Client: The target is a bacterial HTH cro/C1-type domain-containing protein.

Target sequence: MLHTEKKSEKVAVCFQVPADKLEDIKRIVACLGGQETDSSTEDWRDSFPERHPGIVLRGLRTRDNLTQSLLAKRTGMLQSHISEMEHGSRPIGKTIAKKFAQVFNTDYKIFL

Starting antibody Fv: VH: DVQLQESGPSLVKPSQTLSLTCSVTGDSSSIQVLSWIRKFPGNRLEYMGYVNNYGNAGYNPSLKSRISITRDTSKNQYYLDLNSVTTEDTATYYCANDRLNYWGQGTLVTVSA VL: DIVLTQSPATLSVTPGNSVSLSCRASQSISNYLHWYQQKSHESPRLLIKYASTLESGIPSRFRGRGRGTRFRLSINSVETEDFGMYFCQQSLTPIETFGGGTKLEIK

Modelled complex:
Amino acid sequence: MLHTEKKSEKVAVCFQVPADKLEDIKRIVACLGGQETDSSTEDWRDSFPERHPGIVLRGLRTRDNLTQSLLAKRTGMLQSHISEMEHGSRPIGKTIAKKFAQVFNTDYKIFL
Amino acid sequence: DVQLQESGPSLVKPSQTLSLTCSVTGDSSSIQVLSWIRKFPGNRLEYMGYVNNYGNAGYNPSLKSRISITRDTSKNQYYLDLNSVTTEDTATYYCANDRLNYWGQGTLVTVSA
Amino acid sequence: DIVLTQSPATLSVTPGNSVSLSCRASQSISNYLHWYQQKSHESPRLLIKYASTLESGIPSRFRGRGRGTRFRLSINSVETEDFGMYFCQQSLTPIETFGGGTKLEIK
């Protein structure tokens, strides 16, 4: 779903997904703070400085029943850094995003 | 499934280094963190530390700088080195996976003069 | 350090009766508490993960509950194979800790 409003507002995006994954994808989008909207003229997701990949991180960690501690062990990070990333006070760089992608078996770009 | 097995000496003299190996067979790719745990006489368990797939390790502060946990990626083996042992280090030593649901059978190490 | 205190230290029971074991954490650990059984000459066996989730292959007579600082493991209708040591373990911190254990023995 795509939304064309200004800065700091939600945008709507549309994409094709496998039908058997639809409920999982809706769950992930809800974890990211997304809302399902009707199909009228919708905003598309834009890159803004307020973007919050920490919500994605927390959602996937919770999905896989990982504590911040276990994720820290698997990635070699400090648990405090993972907490900060989830709250949005620490950025997730490309190298760190690739480690998370390996843990969660996902595309690293979802953390950028 | 994955299988873990500890090996090493059963007797070590005080002040020496205790060196143990954990060998991993079966689905070894499922091991992302390898942990070492020991059980003292009297049934007290102590988590000693871990190593991950990148070689990063974390250690129990009670073991200070005496402990080293490493891995050999080519052999699917993990190693525990505990320096300057005393009789207080006599215990059964276990390796386990990251969720602690797969354990080796344990190896008893006695530290005695 | 997160200290886990288990009580009682020893629990004597006649097979067929039910028991409850306690584990108390020195600070809140949410549901990051797990229960293990260890019989003589065996490795620890995971019974309950995340306070209340039964590990695959564990009989349903085992039940865990609790959150925060107070946790219990219940065994309904104890069988002769259930005697041994029981430990709680926390996974909130990277250096995990175990309780001191409860010995379940035949009365």
């Amino acid at each position: 779903m795509l939304h064309t409003e200004k800065k700091s507002e939600k945008v709507a995006v549309c994409f094709q997904v496998p039908a058997d994954k639809l409920e999982d994808i809706k769950r992930i989008v809800a974890c990211l703070g997304g809302q399902e909207t009707d199909s009228s003229t919708e905003d598309w997701r834009d890159s803004f400085p307020e973007r919050h990949p920490g919500i994605v991180l927390r959602g996937l960690r919770t999905r896989d029943n990982l504590t911040q501690s276990l994720l820290a062990k698997r990635t070699g990070m400090l648990q405090s850094h993972i907490s900060e990333m989830e709250h949005g006070s620490r950025p997730i760089g490309k190298t760190i995003a690739k480690k998370f992608a390996q843990v969660f078996n996902t595309d690293y770009k979802i953390f950028l | 499934d994955v299988q873990l097995q500890e090996s090493g000496p059963s007797l070590v003299k005080p002040s020496q280094t205790l060196s143990l190996t954990c060998s991993v067979t079966g689905d070894s790719s499922s091991i992302q963190v390898l942990s070492w745990i020991r059980k003292f006489p009297g049934n007290r368990l102590e988590y000693m530390g871990y190593v991950n797939n990148y070689g990063n390790a974390g250690y129990n502060p009670s073991l200070k700088s005496r402990i080293s946990i490493t891995r050999d990626t080519s052999k699917n083996q993990y190693y525990l080195d505990l320096n300057s042992v005393t009789t207080e280090d006599t215990a059964t030593y276990y390796c386990a996976n990251d969720r602690l649901n797969y354990w080796g059978q344990g190896t008893l190490v006695t530290v005695s003069a | 350090d997160i200290v886990l205190t288990q009580s009682p230290a020893t629990l004597s029971v006649t097979p067929g009766n039910s028991v409850s074991l306690s584990c108390r954490a020195s600070q809140s650990i949410s549901n990051y508490l797990h229960w293990y059984q260890q019989k003589s000459h065996e490795s620890p066996r995971l019974l309950i993960k995340y306070a209340s989730t039964l590990e695959s292959g564990i009989p349903s007579r085992f039940r865990g509950r609790g959150r925060g600082t107070r946790f219990r493991l219940s065994i309904n209708s104890v069988e002769t194979e259930d005697f041994g040591m029981y430990f709680c373990q926390q996974s909130l911190t990277p250096i995990e800790t175990f309780g001191g254990g409860t010995k379940l023995e035949i009365k």

Consultant: All structures and binding outcomes here are predictions, with no measurements behind them.

Client: Numbering each chain sequentially, what do light-chain Y32E and P94T do in the first round?

Consultant: The modelled interface improves, making this the current lead. In CDR-L1, E32 touches target T67 as the tyrosine did. In CDR-L3, T94 keeps proline's contacts with target S69 and K73, including the backbone hydrogen bond to K73. These unchanged contacts don't explain the gain.

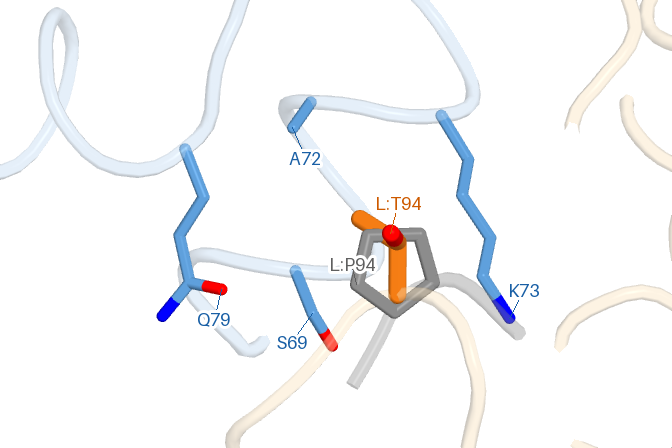
Light-chain P94T near target S69, A72, K73 and Q79, with the old side chain gray, the new one orange and target residues blue. Each close-up shows one of several predicted models, with close polar atoms joined by dashes; the text goes by what most predictions agree on, which may be fewer bonds.

Client: What about heavy-chain R99Q with light-chain L92I?

Consultant: Predicted binding is about the same, so the lead stays. In CDR-H3, glutamine removes a positive charge near target R74 and meets L70, keeping the hydrogen bond to N65's backbone but losing D64's. Light-chain I92 loses a backbone hydrogen bond to target Q79. Gains and losses may cancel.

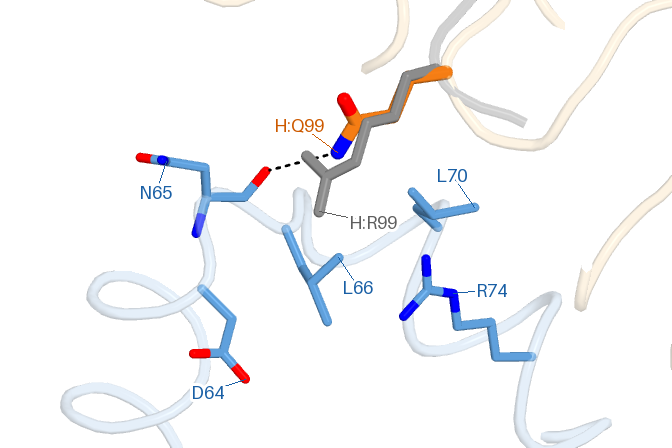
Heavy-chain R99Q near target D64, N65, L70 and R74.

Client: And light-chain L92F with T93I?

Consultant: The modelled interaction hardly changes, and neither is kept. F92 retains the bond to target Q79, which uses the binder's backbone, while I93, like the threonine, only grazes the target. Neighboring T94 trades its backbone bond to target K73 for hydrogen bonds to S69 and Q79.

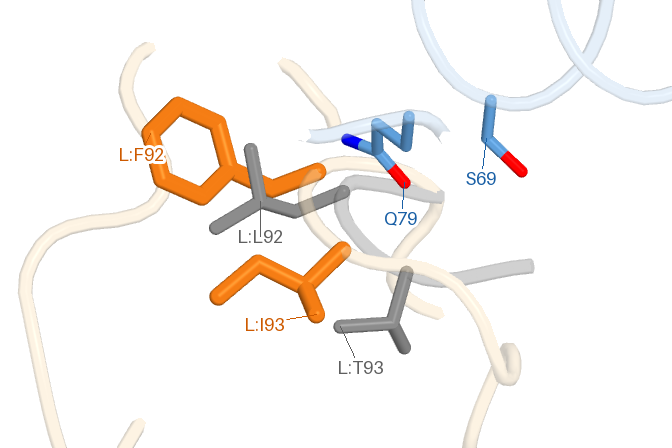
Light-chain L92F and T93I near target S69 and Q79.

Client: How do heavy-chain V33S and light-chain E96D fare?

Consultant: They leave predicted binding about level and are set aside. In CDR-H1, valine rests against target K73 and R74, whereas the smaller serine just brushes K73. Light-chain D96, though shorter than glutamate, preserves the salt bridge to K73.

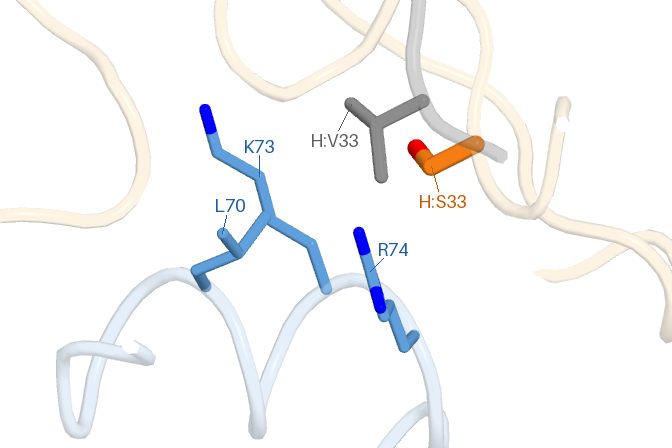
Heavy-chain V33S near target L70, K73 and R74.

Client: What does heavy-chain R99Y do alone?

Consultant: The modelled interface is comparable, so the lead stands. Tyrosine gives up the hydrogen bonds to the target backbone at D64 and N65, but lies against L70 and hydrogen-bonds to R74, plausibly an even trade.

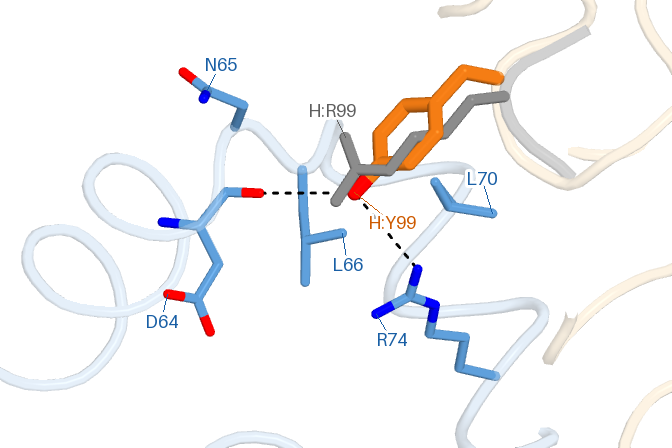
Heavy-chain R99Y near target D64, N65, L70 and R74.

Client: And light-chain T94E?

Consultant: It is expected to bind about as well, and isn't adopted. Glutamate keeps the contact and backbone bond with target K73 but loses S69. Its charge finds no salt bridge, despite the nearby lysine.

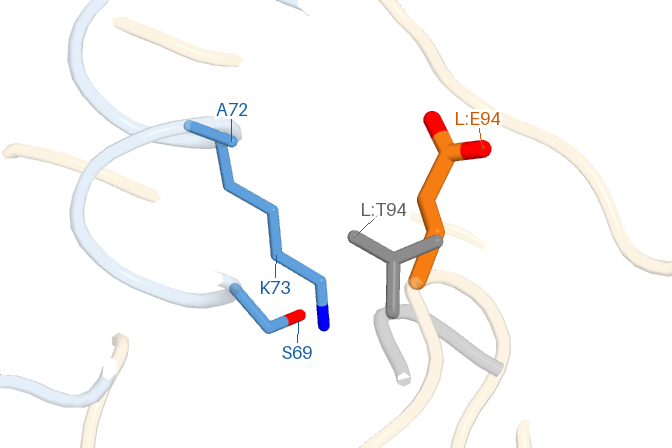
Light-chain T94E near target S69, A72 and K73.

Client: What happens with heavy-chain V33T?

Consultant: Predicted binding holds steady, and valine stays. The more polar threonine only skims target K73 and R74, while heavy-chain N52 gains a hydrogen bond to R74's backbone and R99 reaches target L70. Snug contact at 33 seems dispensable.

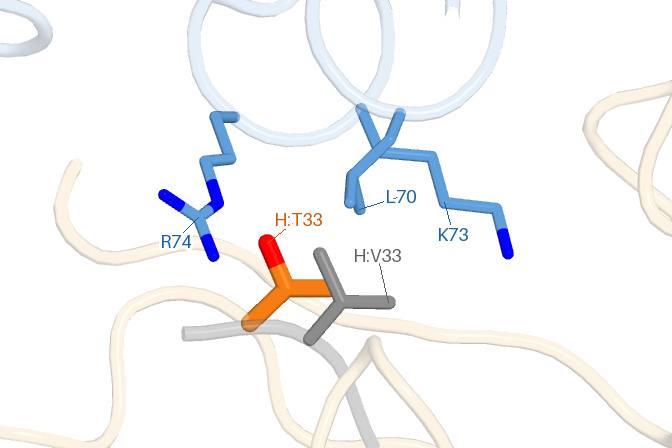
Heavy-chain V33T near target L70, K73 and R74.

Client: Suppose heavy-chain Y50K accompanies R99Y?

Consultant: That is a far poorer predicted binder, and is dropped. It has no reliable placement on the target. Since R99Y alone was tolerated, suspicion falls on Y50K, which replaces a CDR-H2 ring lying against target K73 with a potentially repelling positive charge.

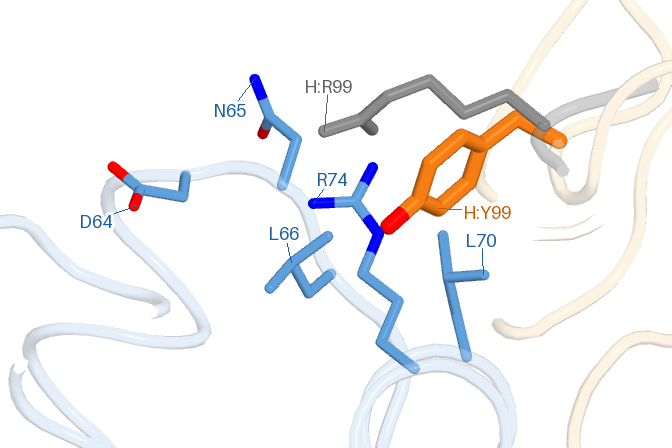
Heavy-chain R99Y, laid onto the earlier design's pose, near target D64, N65, L70 and R74.

Client: What about heavy-chain D98S with light-chain Y50W?

Consultant: The modelled interface deteriorates sharply, so both are discarded. The binding position becomes uncertain. Serine cannot replace the CDR-H3 aspartate's salt bridge to target R74. In CDR-L2, tryptophan adds bulk where tyrosine touched target T67 and hydrogen-bonded to N65's backbone. Either could be responsible.

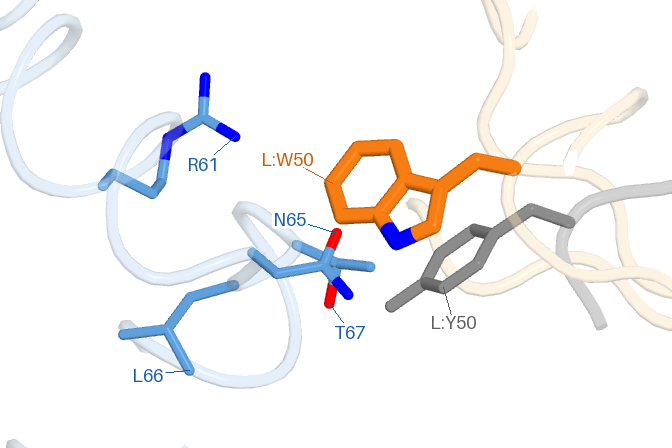
Light-chain Y50W near target R61, N65, L66 and T67.

Client: And heavy-chain Y50D with light-chain T94I?

Consultant: The modelled interaction gets weaker, and the lead is unchanged. Heavy-chain D50 adds a salt bridge to target K73, and light-chain I94 keeps threonine's contacts, so the contacts don't explain the decline. Perhaps K73, already paired with light-chain E96, benefits more from a ring than another acid.

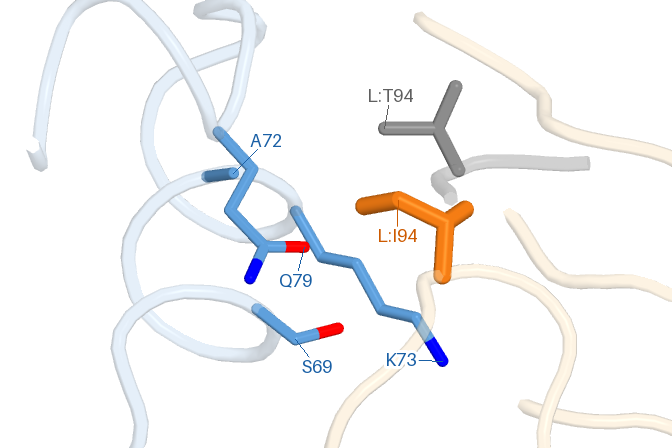
Light-chain T94I near target S69, A72, K73 and Q79.

Client: How does heavy-chain R99A fare?

Consultant: It is expected to be a weaker binder and isn't kept. Alanine removes the like charge near target R74, but loses the bonds to D64 and N65 without lasting replacements. Glutamine and tyrosine still reached the target, suggesting that reach matters here.

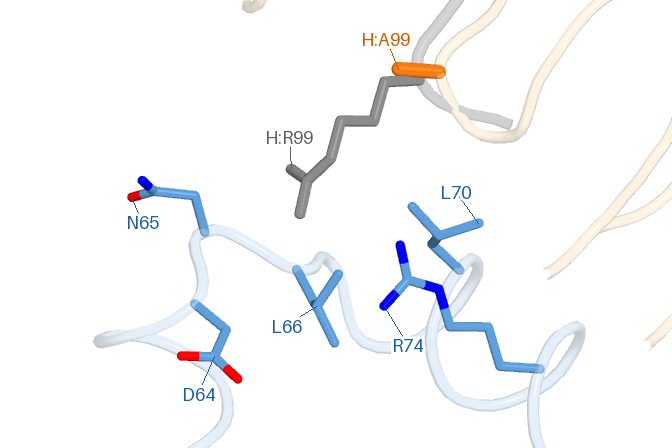
Heavy-chain R99A near target D64, N65, L70 and R74.

Client: What about heavy-chain D98Y?

Consultant: Predicted binding is much weaker, so aspartate stays. No dependable complex emerges. Aspartate touched target L70 and paired with R74; a neutral ring forfeits that salt bridge and may crowd the site.

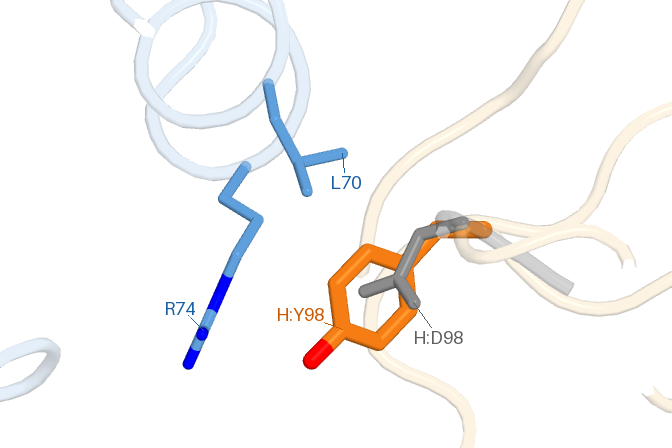
Heavy-chain D98Y near target L70 and R74.

Client: And heavy-chain N56I with D98E?

Consultant: This is a better predicted binder and becomes the current lead. In CDR-H2, I56 meets target G76 as asparagine did, now with a nonpolar surface. E98 keeps the L70 contact and R74 salt bridge with longer reach. Heavy-chain N52 gains a bond to R74's backbone and R99 meets L70, while backbone bonds to target D64 (from R99) and N65 (from light-chain Y50) disappear. Neither mutation can be credited separately.

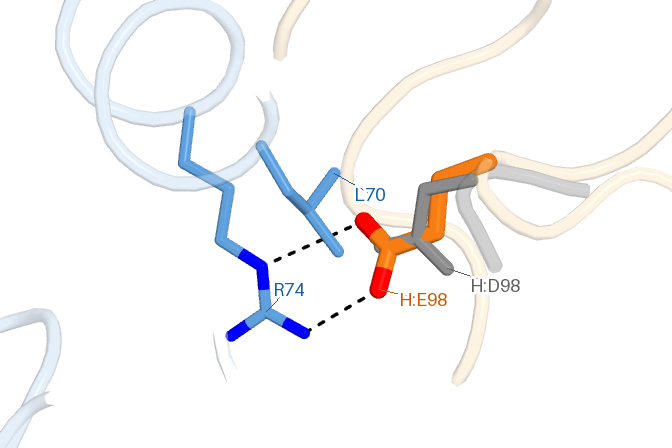
Heavy-chain D98E near target L70 and R74.

Client: What if heavy-chain E98D comes with light-chain T93D?

Consultant: The modelled interaction gets far weaker, so both are rejected. Heavy-chain D98 still pairs with target R74, and light-chain D93 keeps the backbone bond to S69. Heavy-chain N52 loses some contact with R74, and light-chain Y50 regains its bond to N65. These shifts hardly explain such a drop. Aspartate at 98 served earlier leads, so the new charge at 93 may contribute.

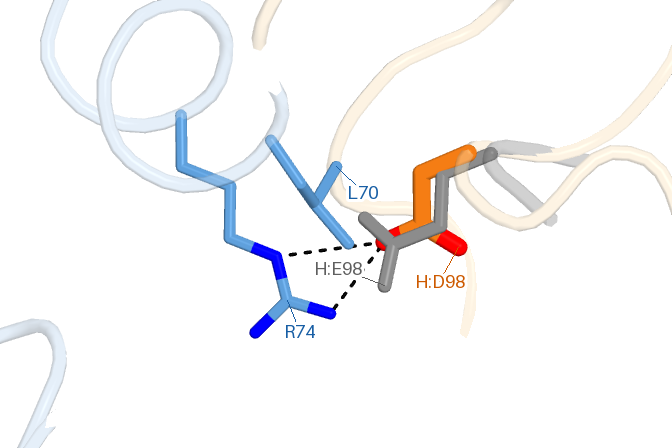
Heavy-chain E98D near target L70 and R74.

Client: What does heavy-chain Y54F do?

Consultant: The modelled interface improves, giving a new lead. This CDR-H2 tyrosine hydrogen-bonded to target Q102. Without the hydroxyl, the ring nestles against R74, T75, K99, Q102 and V103, and light-chain S91 gains a backbone bond to target S69. Broad nonpolar contact, including the carbon stretches of long polar side chains, apparently outweighs the lost bond.

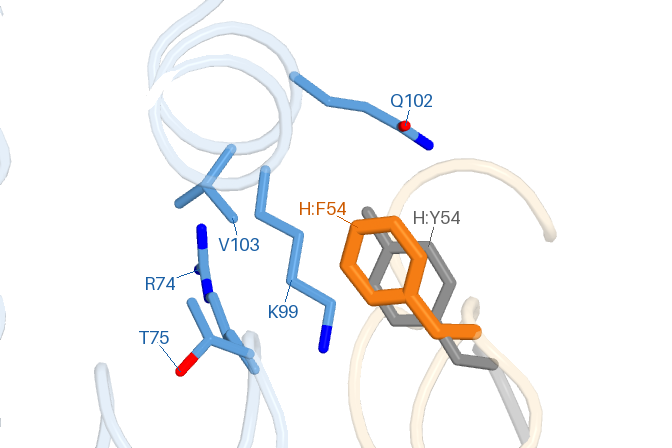
Heavy-chain Y54F near target R74, T75, K99, Q102 and V103.

Client: And heavy-chain E98Q with light-chain Y50T?

Consultant: They make a poorer predicted binder and aren't retained. Glutamine still touches target L70 but lacks the charge to pair with R74, and the small threonine loses tyrosine's hold on target T67. Both losses could matter.

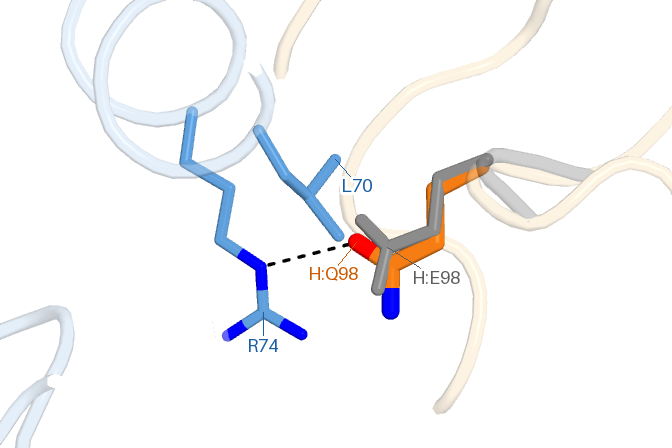
Heavy-chain E98Q near target L70 and R74.

Client: What about heavy-chain F54S?

Consultant: The modelled interface deteriorates, so phenylalanine stays. Serine makes no persistent contact with the target patch the ring covered, which supports the value of nonpolar bulk there.

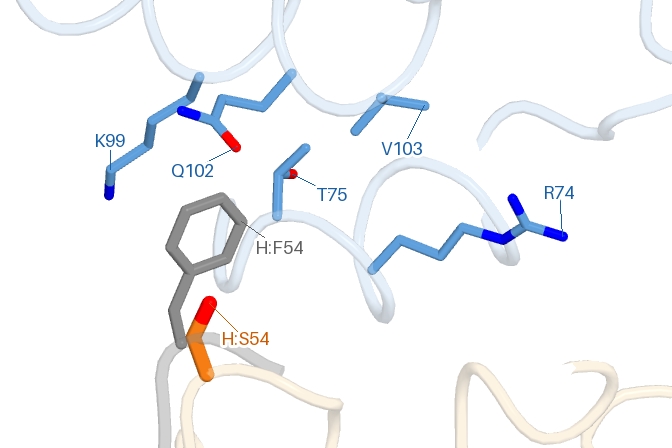
Heavy-chain F54S near target R74, T75, K99, Q102 and V103.

Client: Which design is best overall?

Consultant: The lead carrying light-chain Y32E and P94T with heavy-chain Y54F, N56I and D98E. It is expected to be a far stronger binder than the start, with a confidently modelled interface.

Final sequence: VH: DVQLQESGPSLVKPSQTLSLTCSVTGDSSSIQVLSWIRKFPGNRLEYMGYVNNFGIAGYNPSLKSRISITRDTSKNQYYLDLNSVTTEDTATYYCANERLNYWGQGTLVTVSA VL: DIVLTQSPATLSVTPGNSVSLSCRASQSISNELHWYQQKSHESPRLLIKYASTLESGIPSRFRGRGRGTRFRLSINSVETEDFGMYFCQQSLTTIETFGGGTKLEIK

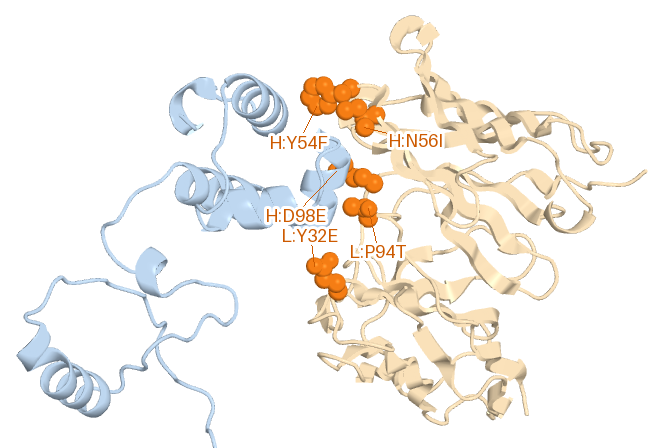
The final complex, with the target pale blue, the binder pale orange and side chains differing from the start as orange spheres.

Client: What does this target want from a binder?

Consultant: The predictions favor a grip centered on target K73 and R74. R74 wants an acid at heavy-chain 98, glutamate in the best design. K73 sits against heavy-chain Y50, hydrogen-bonds to framework Y47 and pairs with an acid at light-chain 96. The patch around target V103 suits phenylalanine at heavy-chain 54. Heavy-chain 99 needs enough length to reach the target, but needn't be charged. CDR-L3 bonds largely through its backbone and tolerates several side chains.

The predictions argue against losing the charge at heavy-chain 98 or shrinking 54 or 99. Charged residues at heavy-chain 50, aspartate at light-chain 93 and replacements for light-chain Y50 also look risky, though each appears only alongside another mutation.